Shaping a two-helix minibinder against an ESAT-6-like protein

The target is an ESAT-6-like protein: MSGQFRTTAEEMRAFSGRIAEVNSSIQQELSRLNSLVSSITSGWQGQAASAYHQLQEQWNEDATKLNRVLDEIKQAIDATTQQYSATEEDQRSSLSNVQAHFG

The starting design is a 64-residue minibinder: DEDFIKRLRKVQKFISKISDRLEKFAEKLDDDDDDGDDELVDALKSIIELLEELSDELNEFIDD

Computed backbone of the complex, before any changes:
Amino acid sequence: MSGQFRTTAEEMRAFSGRIAEVNSSIQQELSRLNSLVSSITSGWQGQAASAYHQLQEQWNEDATKLNRVLDEIKQAIDATTQQYSATEEDQRSSLSNVQAHFG
Amino acid sequence: DEDFIKRLRKVQKFISKISDRLEKFAEKLDDDDDDGDDELVDALKSIIELLEELSDELNEFIDD
């Protein structure tokens, strides 16, 4: 019955919030990964350390790109939900606008 | 919006590539059975789970 999928402002804001939370957790775990690699490879020389650092470079680059594209999605969603919030504010401010004489 | 859905699909494909890369890395480390790798494997698995969660969120908007 309520299986229909809706993209209301409230649902879009919840989606944007979940994206931001998950991305923040991903960035925290990446920071943990970076620290672990540094700790594990501390003092190492040669191919073993280089392999870990190459993988580290790869996931940091991927995380940067992911963060950017998620931010673009979040901004698009926030702009849409901000439109709804502005509409509600206009309704509450209508009394002061009437006093300002509006043609 | 079809352009918005296309962007979500591209992001989801990118997430899948990252997750696949991290899974392969975790499998290599787990196969070594080295004590230093346990925390690294755990952190990788945590990120993979978060990426899957993010992909699931995107699917609910893409689902069509």

The site is a long, mostly hydrophobic strip on the target's helices, running from F15 and I73 past L66 to L33, Y52 and W59, with charged residues such as R18, R32 and D62 along its edges. The binder lays two helices against it, joined by an acidic loop.

Every structure and binding effect here is computed, not measured. Each step changes the reference, the best design so far, and is compared with it.

Step 1 is I15K+I18M+F25L+F61Q. In the binder's first helix, I15 grazes target L66, I18 rests on target D62 and L66, and F25 on target L55 and W59. In the second, F61 covers target M12 and F15. Predicted affinity goes down. K15 finds no steady partner and M18 reaches target W59, D62 and A63, while L25 trades target W59 for Y52 and Q61 keeps only target F15. Thinner hydrophobic packing may be the cost, but no single change can be blamed.

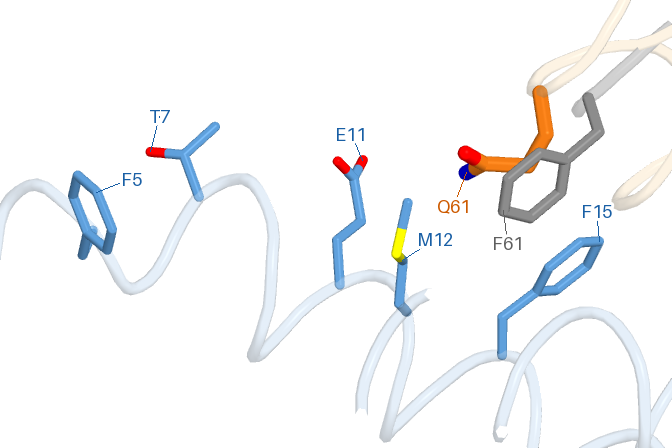
F61Q near target M12 and F15, with the old side chain gray, the new one orange and target residues blue. Throughout, dashed lines are the polar contacts of just the one model drawn; the text counts only contacts that most of the models share.

Step 2 is E57L+F61E, both in the second helix. Binder E57 touches target F15 and forms a salt bridge with target R18, while F61 lies on target M12 and F15. The pair is expected to raise affinity, and joins the reference. L57 packs against target R18, and E61 against target F15. Leucine can suit the nonpolar stem of an arginine, but with a salt bridge and an aromatic ring gone, the contacts do not explain the gain.

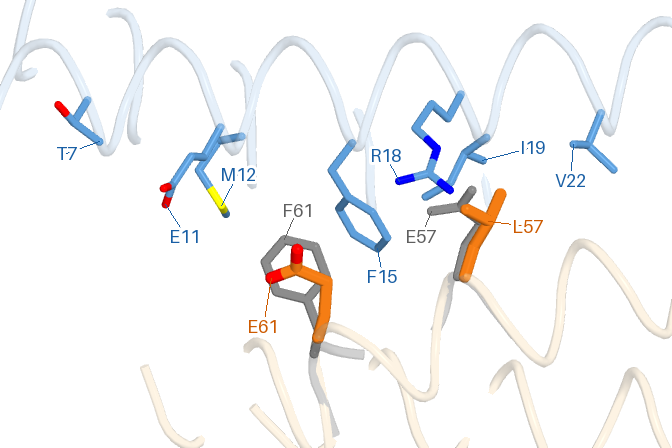
E57L+F61E beside target M12, F15 and R18.

Step 3 is I18T+L29N, in the first helix. Binder I18 sits against target D62, and L29 brushes target Y52. In this variant, the modelled interaction is greatly weakened, and the binder cannot be placed reliably. Both changes put polar groups on a nonpolar face, and both residues favor helices less, so packing or helix stability may suffer.

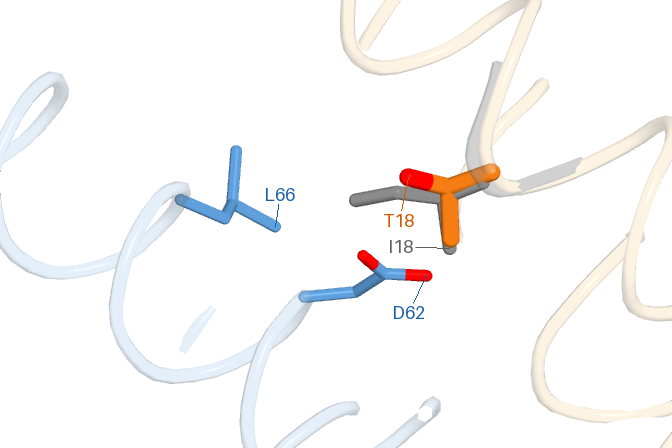
I18T with target D62 and L66.

Step 4 is L54V. Binder L54, in the second helix, fits among target I19, V22 and L70. After the change, the binder shows a large predicted loss in affinity. V54 reaches only target V22. Valine is just as nonpolar in character but shorter, and probably leaves this hollow underfilled.

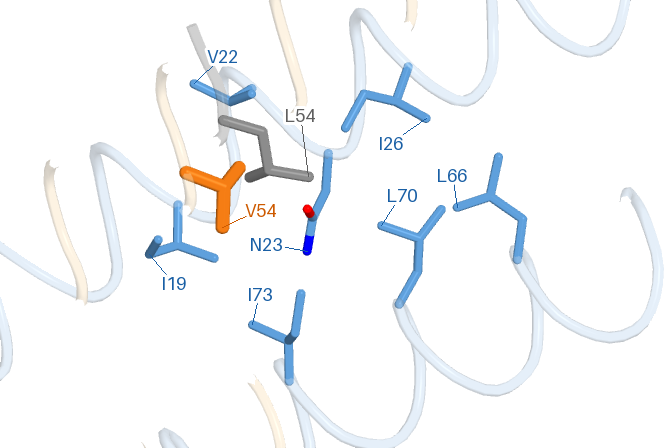
L54V among target I19, V22 and L70.

Step 5 is R7W. Binder R7, early in the first helix, makes only glancing contact with target E72. The predicted interaction suffers. W7 spreads over target E72, I73 and V98, but binder L8 loses target I73. The ring may crowd its neighbor, and it removes a positive charge near a glutamate.

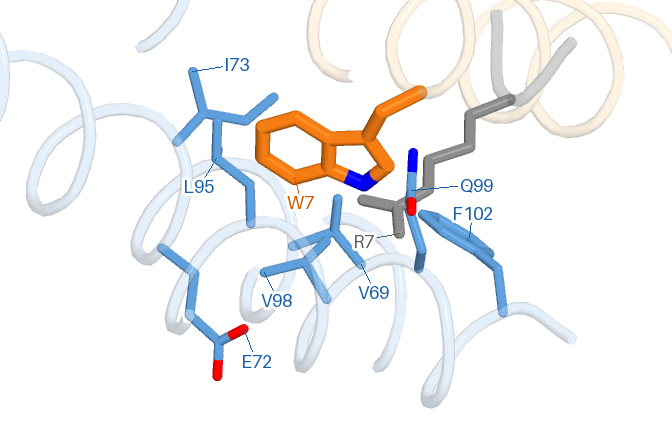
R7W near target E72, I73 and V98.

Step 6 is I18R, replacing the binder isoleucine that leans on target D62. Modeling suggests that the binder loses affinity. R18 forms a salt bridge with target D62 but also comes close to the positive target K65, and binder F4 and L54 each lose some packing. Repulsion and the missing nonpolar side chain plausibly outweigh the new bridge.

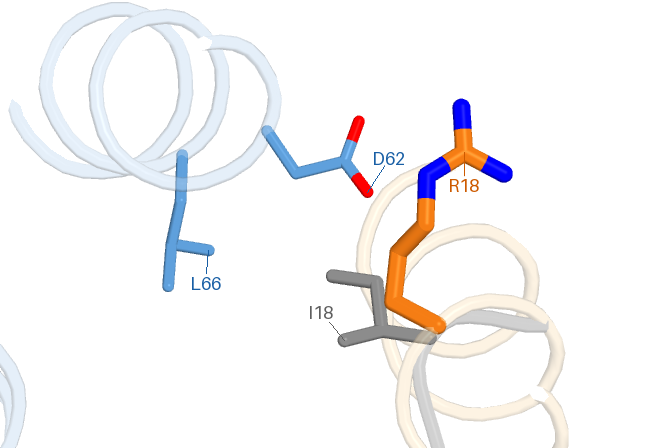
I18R with target D62 and L66.

Step 7 is F14Y. Binder F14, midway along the first helix, lies across target D62, K65 and L66. The affinity prediction moves up, and Y14 is carried forward. Its ring rests on target K65, L66 and V69. Nearby, binder R7 and K10 pick up target V69 and binder V11 picks up target L66, though L8 and V11 leave target I73. Tyrosine probably suits this partly polar edge, although no new hydrogen bond appears.

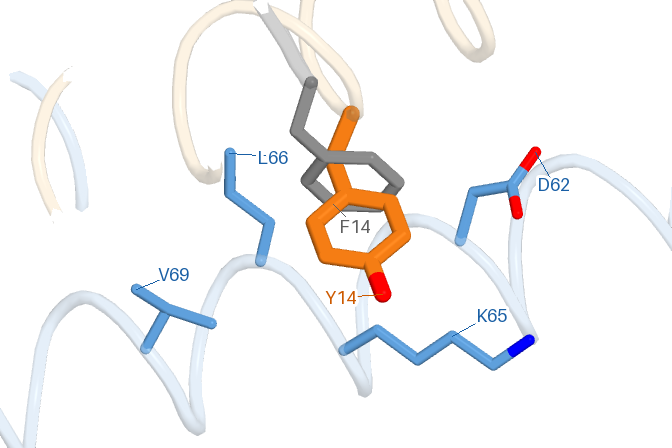
F14Y against target D62, K65, L66 and V69.

Step 8 is K17W+I18V+D37S+L40K. Binder K17 touches target D62, and I18 touches target D62, A63 and L66. Loop residue D37 skims target I40, on which binder L40 packs. Together the changes are expected to lower affinity sharply, and no dependable bound arrangement emerges. A lysine facing a hydrophobic patch is one suspect, but the other changes cannot be cleared.

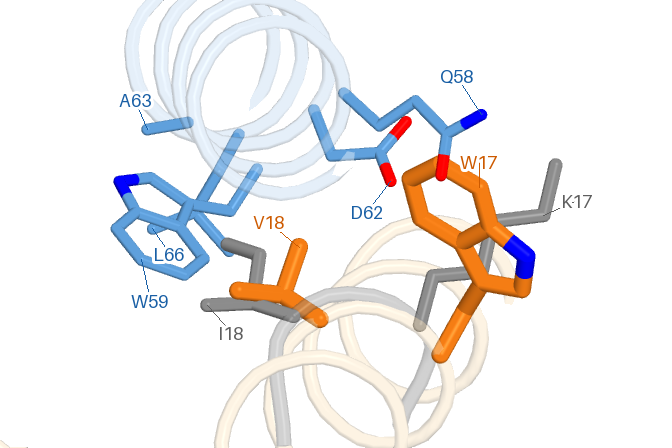
I18V+K17W near target W59, D62, A63 and L66, with the variant laid onto the earlier design's pose.

Step 9 is F4N. Binder F4, near the start of the first helix, nestles against target F15, I73 and I77. In the F4N variant, the predicted interaction is far weaker, and the binder's position becomes uncertain. A small polar amide likely cannot cover this hydrophobic patch as a ring does.

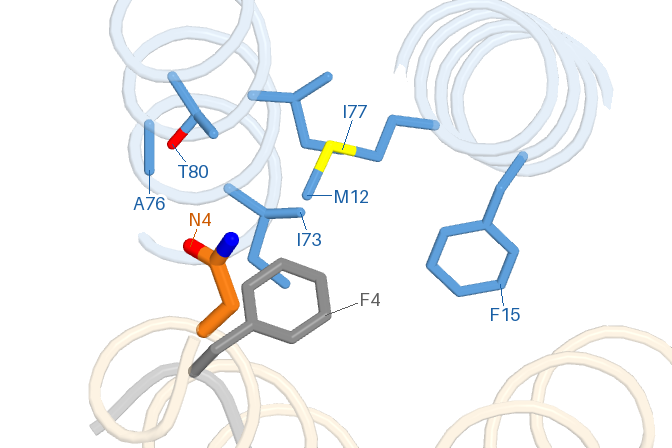
F4N among target F15, I73 and I77.

Step 10 is E39Y. Binder E39, at the start of the second helix, forms a salt bridge with target R32 and packs against target L36. After E39Y, the binder is predicted to lose affinity. Y39 hardly reaches target L36, and binder A43 comes off target L33. The ring seems to give up a charge pair for little in return.

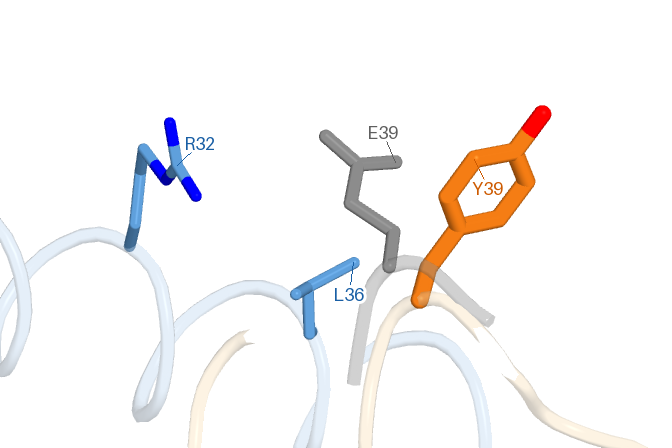
E39Y beside target R32 and L36.

Step 11 is K24S+D37T. Binder K24, in the first helix, lies on target L55, and D37 in the loop grazes target I40. The modelled interaction suffers. T37 stays just as peripheral, S24 has no lasting partner, and binder K28 loses target A51. The lysine's long stem may have supplied useful packing, though the two changes are not separated.

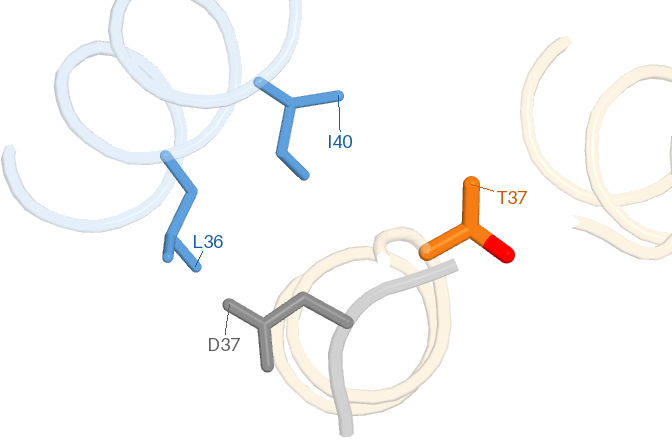
D37T near target L36 and I40.

Step 12 is K10H. Binder K10, in the first helix, rests against target V69. Modeling suggests a drop in affinity. H10 only brushes that valine, and binder R7 loses it too. A shorter, stiffer side chain probably covers it less well.

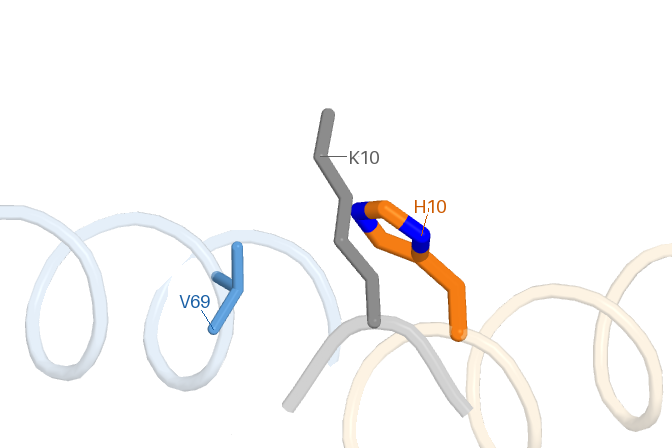
K10H next to target V69.

Step 13 is D34Y. Binder D34, in the acidic loop, is only just in touch with target W44. Predicted affinity rises, and the variant becomes the reference. Y34 settles against target I40 and W44. An aromatic ring likely suits these nonpolar side chains better than a carboxylate, extending the interface into the loop.

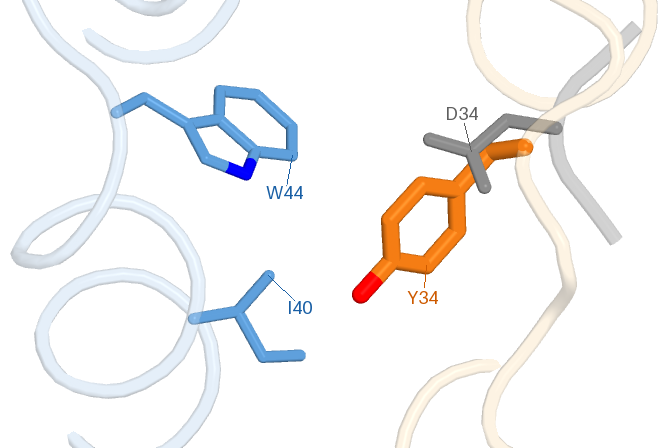
D34Y with target I40 and W44.

Step 14 is L40M+D42G+S46D+L50V, all in the second helix. Binder L40 packs against target I40, D42 grazes target R32, S46 hydrogen-bonds to target E29, and L50 spans target S25, I26 and E29. The set is expected to lower affinity steeply, and it yields no trustworthy placement. Glycine can loosen a helix, aspartate may repel target E29, and valine has less reach than leucine. Any of these could contribute.

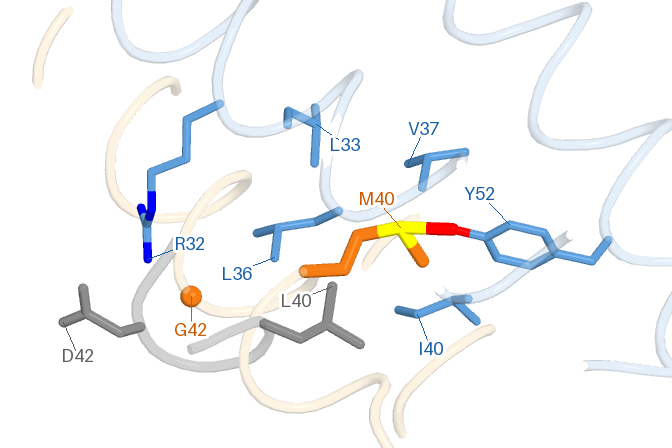
L40M+D42G near target R32, L33, L36 and I40.

Step 15 is K28M+I47T+L57R+D64Q. Binder K28, late in the first helix, touches target A51 and Y52, with a backbone hydrogen bond to the latter. In the second helix, I47 contacts target E29, L30 and L33, and L57 contacts target R18. The terminal D64 has no steady partner. In this variant, the predicted interaction is strengthened, and all four changes are kept.

M28 retains the lysine's contacts and adds target L55. T47 holds target L30 and L33, R57 packs against target R18 despite their like charges, and Q64 remains free. Binder Y34 loses target W44. Methionine on a nonpolar patch is an appealing explanation, but the gain belongs to the group.

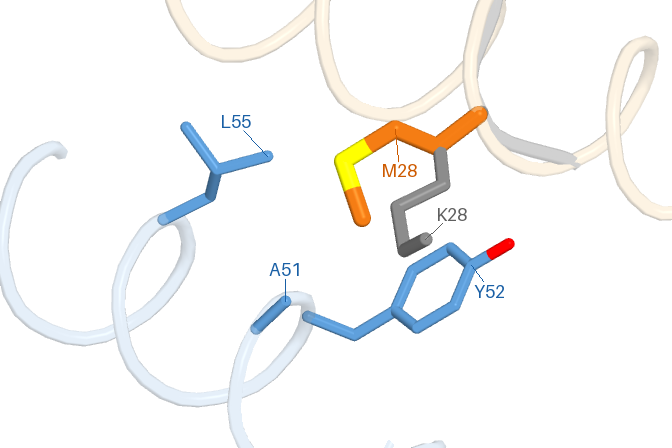
K28M beside target A51, Y52 and L55.

Step 16 is E39W, replacing the binder glutamate that pairs with target R32 and leans on target L36. After E39W, the binder shows a large predicted loss in affinity. W39 scarcely meets target L36, and binder S46 loses its hydrogen bond to target E29. As with tyrosine here, the likely cost is the salt bridge, perhaps compounded by the larger ring.

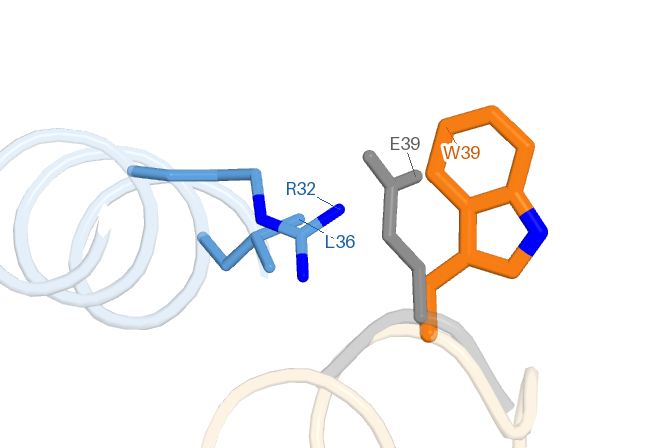
E39W beside target R32 and L36.

Step 17 is F4Y. Binder F4 now sits against target M12, I73 and I77. The predicted interaction is essentially unaffected, and the reference keeps its phenylalanine. Y4 holds only target I77, while binder Y14 regains target D62. Set beside F4N, this suggests that keeping a large ring matters more than its exact contacts.

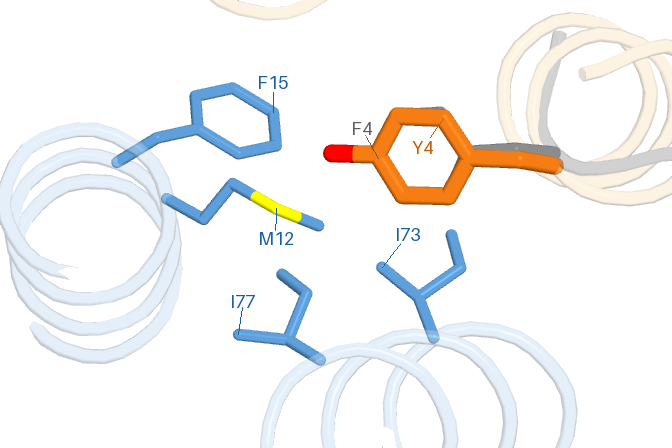
F4Y among target M12, F15, I73 and I77.

The best design overall comes from step 15 and carries F14Y+K28M+D34Y+I47T+E57R+F61E+D64Q. It is predicted to bind far better than the start, with a confidently modelled interface: DEDFIKRLRKVQKYISKISDRLEKFAEMLDDDDYDGDDELVDALKSTIELLEELSDRLNEEIDQ

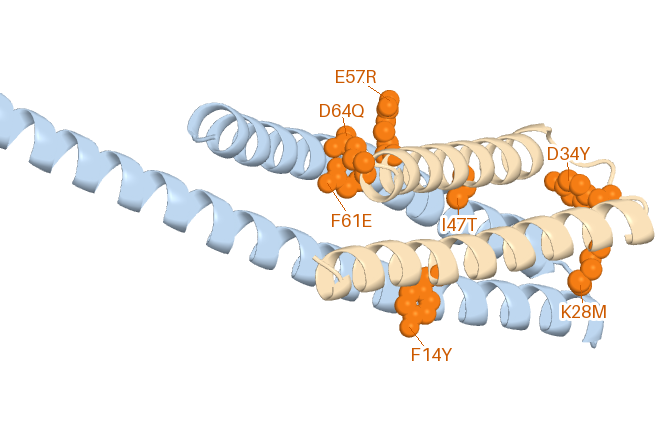
The whole final complex, with the target pale blue, the binder pale orange and the side chains that differ from the start as orange spheres.

For this target, the predictions favor nonpolar packing along both binder helices. The clearest needs are an aromatic ring at binder position 4, facing target I73 and I77, and leucine's reach at 54, near target I19. Every variant that replaces binder I18 fares worse, though only arginine is tried alone. Binder F25, L40 and L50 also sit in the interface, but are changed only in groups.

At the edges, the predictions favor tyrosine at binder positions 14 and 34, lysine at 10 against target V69, and glutamate at 39 opposite target R32. Methionine at 28 looks well matched, with shared evidence, while 57 and 61 appear tolerant of quite different side chains. They disfavor shrinking the hydrophobic anchors, placing a positive charge at binder position 18 near target K65, and substituting bulky rings for binder R7 or E39.